The binder covers a patch of a Thermotoga metallophosphoesterase made up of a short helix and its neighboring loops, where hydrophobic side chains mix with polar ones. Every structure and binding effect described here is computed, not measured.

Target sequence: MWLILSDTHDNLNNIERFVEEVKRRNVTHVFHCGDIVSPFALNRLLKIEAEFHAVFGNNDGEVLLLAQRASGRIVKGPVELVVGGKKVVMMHEPFAVEVLLFSQQYDFIFYGHTHKLDVRRQGRTVLINPGDGSGYLAEKPSAVFVDPETGQIDVYRL

Starting binder: MSLVERADRLTRRFRRATERGLDRRDDARSRERLRRVFSRLIRLLAILLIRRRTSGGSISERELERRFRRIVRAVYRFLDRNGIDVDDAQ

Backbone model:
């Protein structure tokens, strides 16, 4: 299982609730699409026993400190990755997501920023915005679990 | 409107038109060929935009616009050769 999460900001309570759900699942990789904001929030996410991949969001003001704390696992997006043989592109602010989706060159496209859940499938490609992890803009905070082999999606709401 | 926003809007229009053109074809091989060629053309747009964004902008805005327009023209020619009207409102 992969966890796709975004825009958690400093809502430590929500992060802990997501971390508890991760313990109930066999999560191998976490993808955070940005707006973690503080080192305290980051420290909680880094305690997950999984590979961690993140991109900076527009509210991630402590760029040097976050990068240092994550040992370089937070980078400026868009970034292309190969994870478990799957081609992934991830970003915070949506950048050419329609072009990327219909190009059919990725297995997964992850983005954040809008705080709006967006799950689409086009041919081989699955596009995911996991929605608002913070709950500051959406009534129900959300994250997405995905099976990378089947592409099956589980939208998890707190 | 930014180049990226233009590219996304055009891609949505091209995809919609291509799907309508696919619906008019009975041959599965012909439909699959049309899909593959369309995706290859859009892939050129994806490569252009991602490389510009991630490589620190090694080409000028003018050169970027020129390459963008060339790819867009190739998509229009592809659709035209296949009898697909992008402005079809169906």
């Amino acid at each position: 299982m992969w966890l796709i999460l975004s825009d958690t900001h400093d809502n430590l309570n929500n992060i802990e609730r997501f971390v508890e759900e991760v313990k109930r699942r066999n999560v191998t990789h976490v993808f955070h699409c940005g707006d973690i904001v503080s080192p305290f929030a980051l420290n909680r996410l880094l305690k997950i026993e999984a590979e961690f991949h993140a991109v900076f969001g527009n509210n991630d003001g402590e760029v040097l400190l976050l990068a240092q704390r994550a040992s370089g696992r937070i980078v400026k997006g868009p970034v292309e990755l190969v994870v478990g043989g799957k081609k992934v592109v991830m970003m915070h602010e949506p950048f050419a997501v329609e072009v990327l989706l219909f190009s059919q060159q990725y297995d997964f496209i992850f983005y954040g920023h809008t705080h709006k859940l967006d799950v689409r499938r086009q041919g081989r490609t699955v596009l995911i915005n996991p929605g608002d992890g913070s709950g500051y803009l959406a009534e129900k905070p959300s994250a997405v679990f995905v099976d990378p082999e089947t592409g099956q999606i589980d939208v998890y709401r707190l | 409107m930014s180049l990226v926003e233009r590219a996304d809007r055009l891609t949505r229009r091209f995809r919609r038109a291509t799907e309508r053109g696919l619906d008019r074809r009975d041959d599965a091989r012909s439909r699959e060929r049309l899909r593959r060629v369309f995706s290859r053309l859009i892939r050129l747009l994806a490569i252009l935009l991602i490389r510009r964004r991630t490589s620190g902008g090694s080409i000028s805005e003018r050169e970027l616009e020129r390459r963008f327009r060339r790819i867009v023209r190739a998509v229009y020619r592809f659709l035209d050769r296949n009898g697909i009207d992008v402005d079809d409102a169906q």

The binder's first and second helices lie against this patch. Each trial makes one or more swaps in the reference, the best design so far, which at first is the starting binder.

Q: Trial 1 pairs D26S, in a binder loop, with I42L, in the second helix. What happens?

A: The variant is expected to be a weaker binder. Position 26 has no steady target contact either way. I42 rests against the target's V99, F102 and S103, whereas leucine misses V99. The binder's L49 also loses V99 and its R43 loses a hydrogen bond to the Q104 backbone, although its T11 and L45 make new contacts.

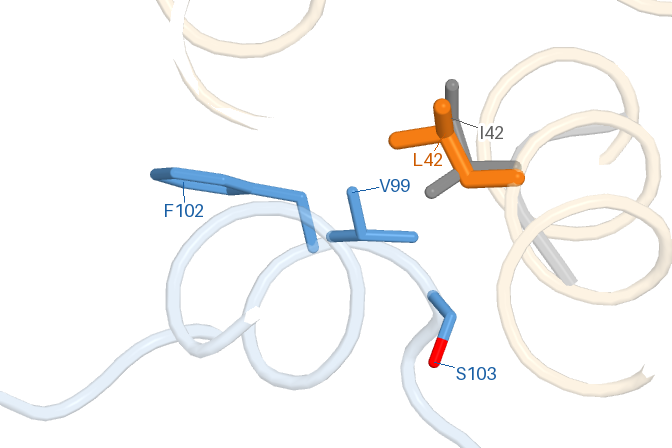
I42L beside target V99, F102 and S103, with the old side chain gray, the new one orange and target residues blue. In every panel, a dashed line is a polar contact in that particular model; the text counts only contacts that most of the models share.

Q: What do A7P, in the first helix, and L49M, in the second, do in trial 2?

A: A far weaker binder is expected, with no reliable placement on the target. A7 only grazed the target's V99, while L49 lay against F95 and V99. Proline may disrupt the helix, but the two swaps cannot be separated.

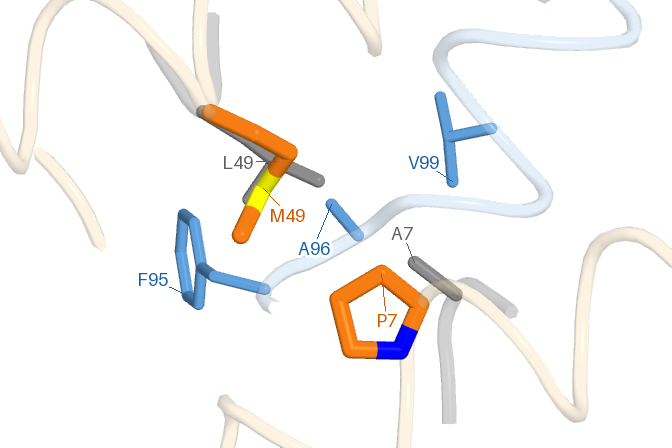
L49M and A7P with target F95, A96 and V99.

Q: Trial 3 puts A7K and L49N at the same positions. How does it fare?

A: This too is expected to bind far more weakly, and its position on the target is uncertain. Both swaps bring polar groups toward the target's hydrophobic V99, a plausible cost, though either could be responsible.

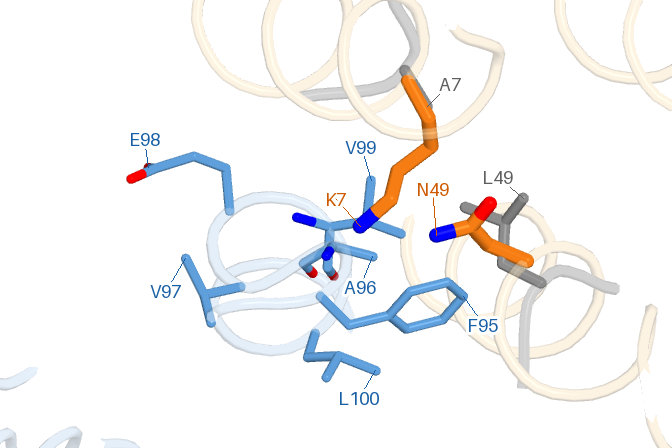
L49N and A7K, laid onto the earlier design's pose, with target residues F95 through L100.

Q: What about I42L alone, in trial 4?

A: The expectation is a weaker binder. Binder positions 42 and 49 again lose the target's V99, and the new contacts, from L45 to V99 and T11 to E98, apparently do not compensate. Isoleucine branches closer to the backbone than leucine, a shape that may fit here better.

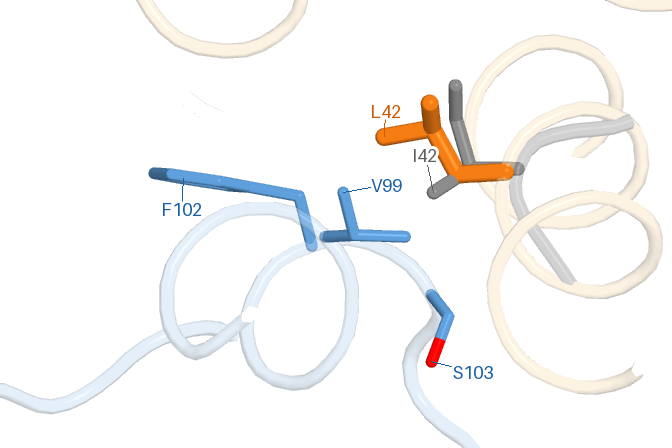
I42L with target V99, F102 and S103.

Q: Trial 5 combines V4I, in the first helix, with R43K, in the second. What follows?

A: It is expected to be a weaker binder. Position 4 still touches the target's F95 and A96. Lysine at 43 keeps the positive charge and the contact with Q105, but lacks arginine's branched set of donors and loses the hydrogen bonds to the S103 and Q104 backbone. This trial cannot divide the cost between the swaps.

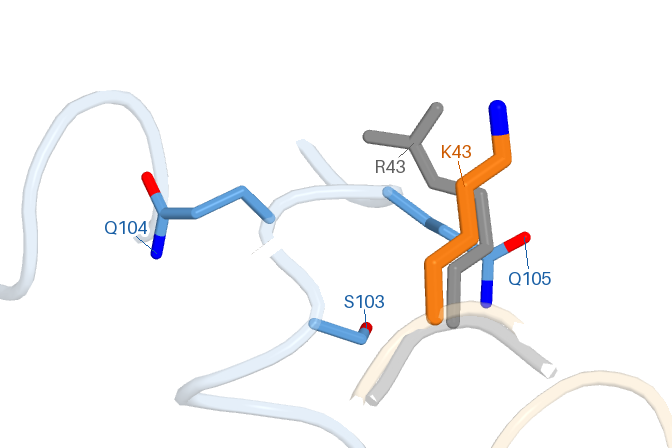
R43K with target S103, Q104 and Q105.

Q: And V4I by itself, in trial 6?

A: Weaker binding is expected again. Isoleucine meets the same target residues as valine, F95 and A96, and the binder's R15 even gains a hydrogen bond to the target's Q122. The contacts do not explain the loss, but the extra carbon may crowd the site.

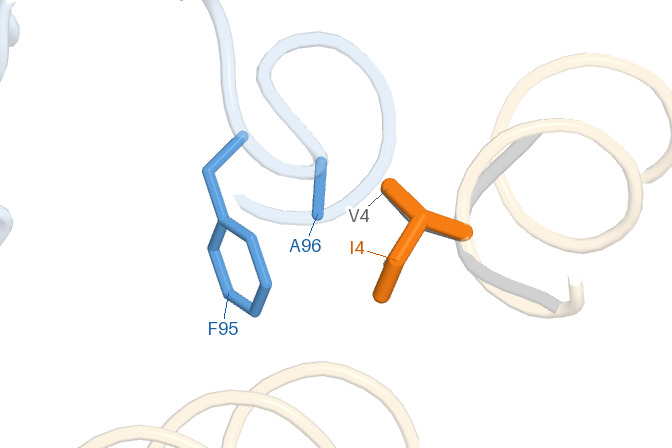
V4I with target F95 and A96.

Q: What does V4A do in trial 7?

A: This design is expected to be a stronger binder and becomes the reference. Alanine still reaches the target's F95 and A96. With alanine ahead of valine, and valine ahead of isoleucine, the site appears to suit a small side chain. Alanine also favors helices.

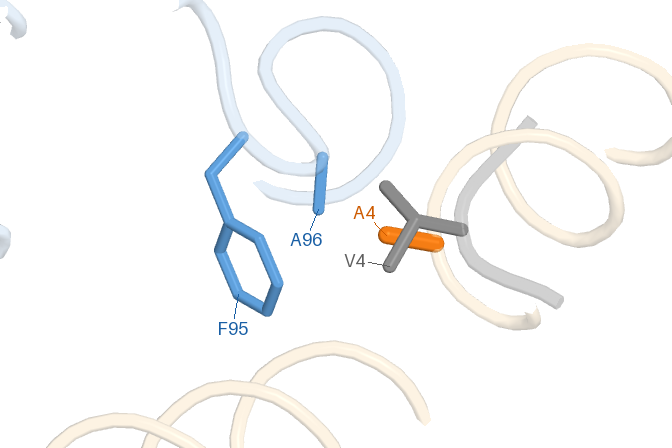
V4A with target F95 and A96.

Q: Trial 8 adds R12I, in the first helix, and L34I, in the second. What is the result?

A: A stronger binder is expected, so both swaps join V4A in the reference. Isoleucine at 12 lies against the target's E98, as arginine did, so a positive charge seems unnecessary opposite this glutamate. Position 34 has no lasting target contact before or after. The contacts reveal neither the cause of the gain nor which swap provides it.

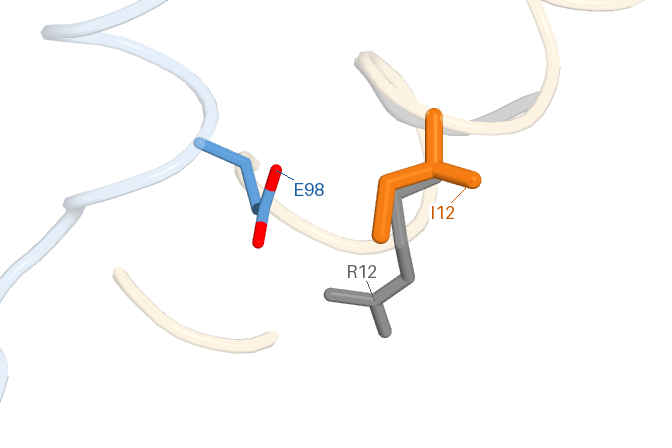
R12I with target E98.

Q: How does R15A, in the first helix, fare together with I42L in trial 9?

A: The variant is expected to bind about as well as the reference, which stays in place. Alanine at 15 retains arginine's contact with the target's F102, while positions 42 and 49 once more lose V99. R15A may offset the cost of I42L, but the reference has changed since that cost was seen.

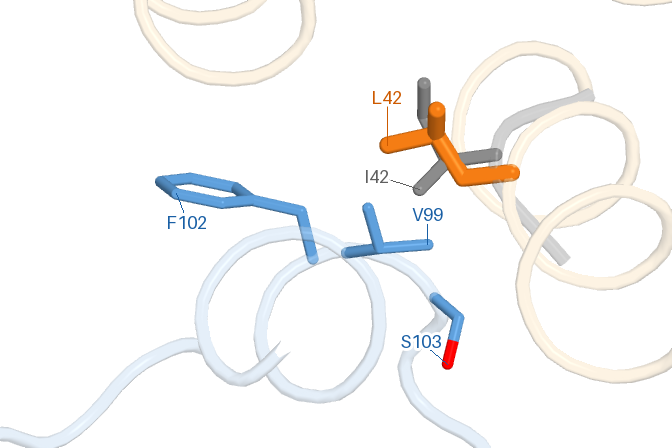
I42L with target V99, F102 and S103.

Q: Trial 10 makes R53Y in the second helix. What comes of it?

A: The result is expected to be a weaker binder. Both side chains touch the target's P78 and F95, so the contacts offer no explanation. A rigid ring may settle there less easily than a flexible chain.

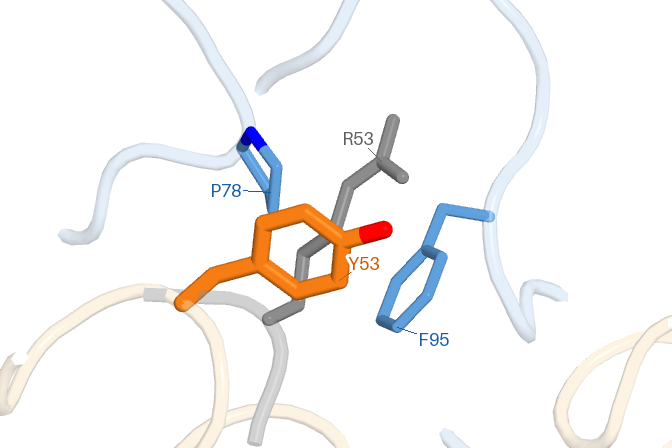
R53Y with target P78 and F95.

Q: What happens in trial 11, with D8W and R15L both in the first helix?

A: Far weaker binding is expected, and no trustworthy bound arrangement emerges. D8 had touched the target's A96 and E98 and hydrogen-bonded to the backbone of V97, E98 and V99. Bulky tryptophan cannot accept such bonds, making it the likelier cause, although R15L, facing the target's F102, may contribute.

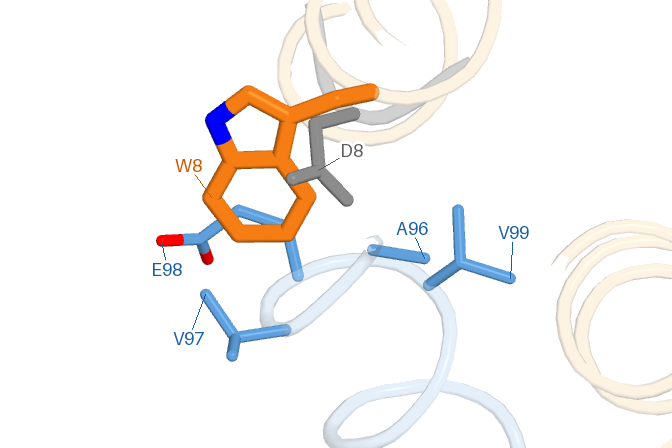
D8W, laid onto the earlier design's pose, with target A96, V97, E98 and V99.

Q: Trial 12 makes F78L in the binder's third helix. How does it compare?

A: It is expected to be a weaker binder. Neither side chain steadily touches the target. Even so, the binder's S39 loses its hydrogen bond to the F102 backbone and its contact with Q104, while its L45 and T54 pick up the target's V99 and P78. A smaller side chain may shift how the binder's helices sit together.

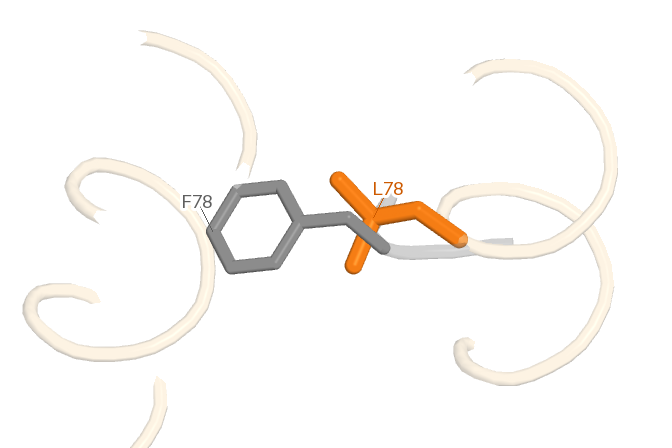
F78L, with no target residue close enough to be drawn.

Q: What does R53Q do in trial 13?

A: About equal binding is expected, and the reference keeps arginine. Glutamine preserves the contacts with the target's P78 and F95. Taken with the tyrosine result, this suggests that a long, flexible side chain matters more here than charge.

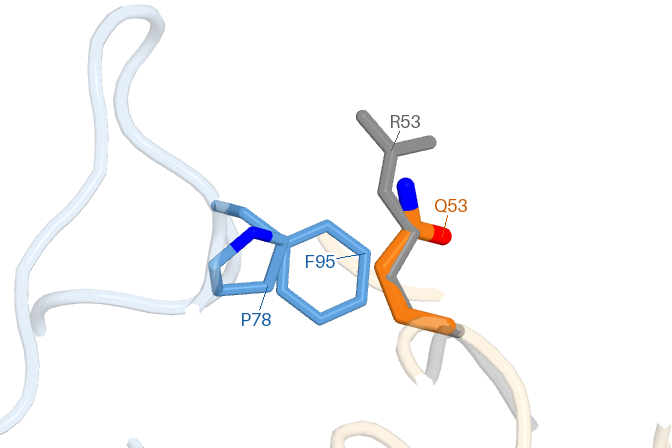
R53Q with target P78 and F95.

Q: And the neighboring swap R52W, in trial 14?

A: This is expected to be neither a stronger nor a weaker binder, and it is not kept. Neither arginine nor tryptophan makes steady contact with the target, which probably explains the tolerance.

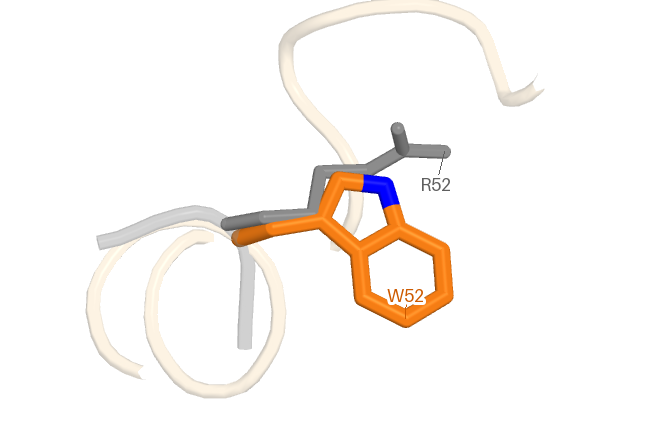
R52W, with no target residue within drawing range.

Q: Trial 15 joins A4I to I50E, in the second helix. What is the effect?

A: The variant is expected to be a far weaker binder. I50 nestled against the target's P78, F95 and L100, whereas glutamate only brushes F95, and a charge is likely ill suited to that hydrophobic group. The binder's D8 also loses its bond to the V97 backbone, and its L49 loses V99. Isoleucine at 4 keeps its contacts but was already unfavorable, so both swaps may contribute.

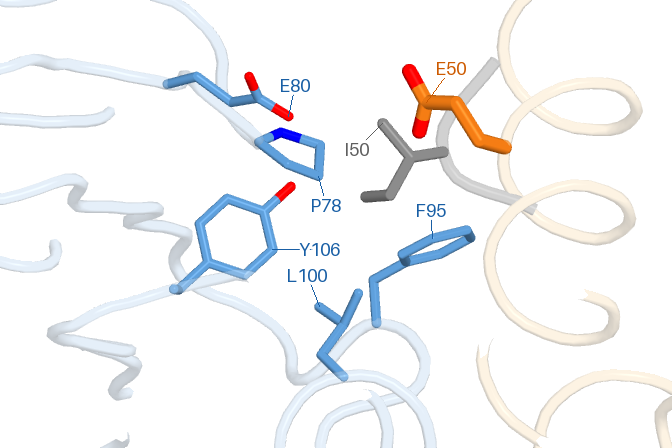
I50E with target P78, E80, F95, L100 and Y106.

Q: How do D8V and R53Y fare together in trial 16?

A: A far weaker binder is expected. Valine at 8 still touches the target's A96 and E98 but loses all of aspartate's hydrogen bonds to the backbone. Tyrosine at 53 holds F95 but not the target's P78, and the binder's A4 slips off A96.

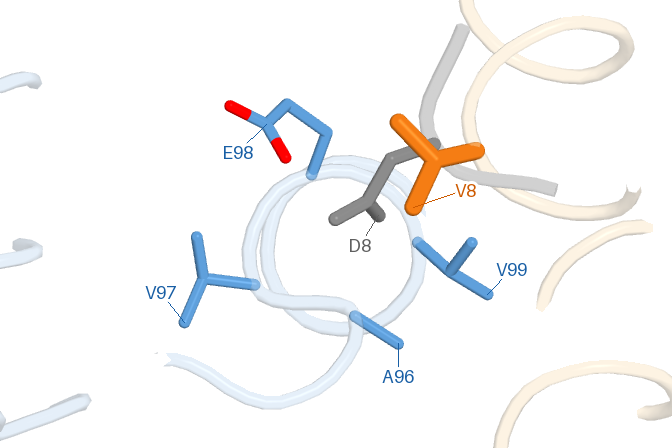
D8V with target A96, V97, E98 and V99.

Q: What does D8V do alone, in trial 17?

A: It is expected to be a weaker binder, though the drop is smaller than with R53Y present. The hydrogen bonds to the target's V97, E98 and V99 vanish, and A4 again loses A96. Aspartate probably caps the start of the target's helix, accepting bonds from exposed backbone NH groups, which valine cannot do.

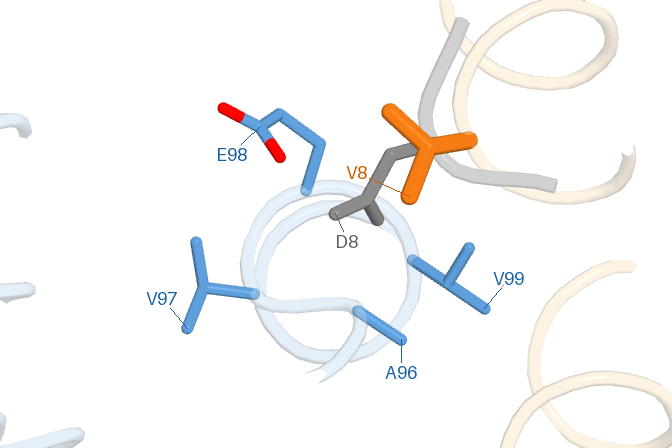
D8V on its own, with target A96, V97, E98 and V99.

Q: Trial 18 makes S39T in the second helix. How does it do?

A: Binding is expected to stay about the same, so serine remains. Threonine gives up the hydrogen bond to the target's F102 backbone, keeps Q104 and adds a contact with S103, as does the binder's R43. The added packing may balance the lost bond.

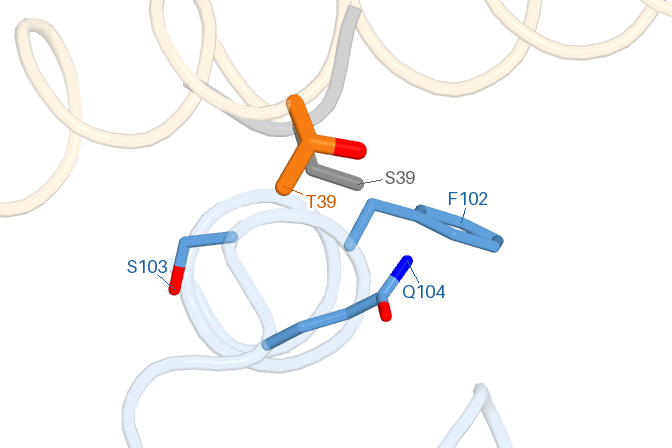
S39T with target F102, S103 and Q104.

The best design overall comes from trial 8 and carries V4A, R12I and L34I. It is expected to be a stronger binder than the starting design, and its interface is predicted with confidence.

Final binder: MSLAERADRLTIRFRRATERGLDRRDDARSRERIRRVFSRLIRLLAILLIRRRTSGGSISERELERRFRRIVRAVYRFLDRNGIDVDDAQ

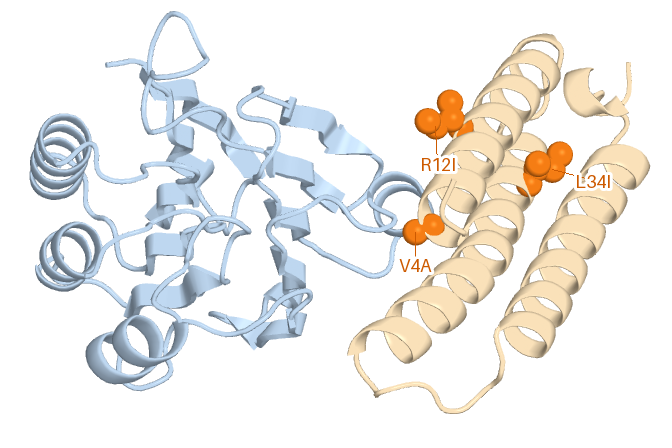
The whole final complex, with the target pale blue, the binder pale orange and side chains that differ from the start as orange spheres.

The predictions favor a binder that covers the target's hydrophobic P78, F95, V99, L100 and F102 while hydrogen-bonding to the backbone at both ends of its short helix. At one end, binder position 8 calls for aspartate. At the other, R43 supplies a bond, with serine or threonine acceptable at 39. Between them, the favored side chains are a small one at 4, isoleucine at 42 and a flexible arginine or glutamine at 53. T11 and R15 also meet F102. The hydrophobic L49 and I50, and the pair I12 and I34, look worth keeping, though none was tested singly.

The predictions argue against bulk at 4, a hydrophobic replacement at 8, leucine at 42, tyrosine at 53 and leucine for the binder's F78. Less certainly, they also discourage proline or lysine at 7 and polar or charged side chains at 49 and 50.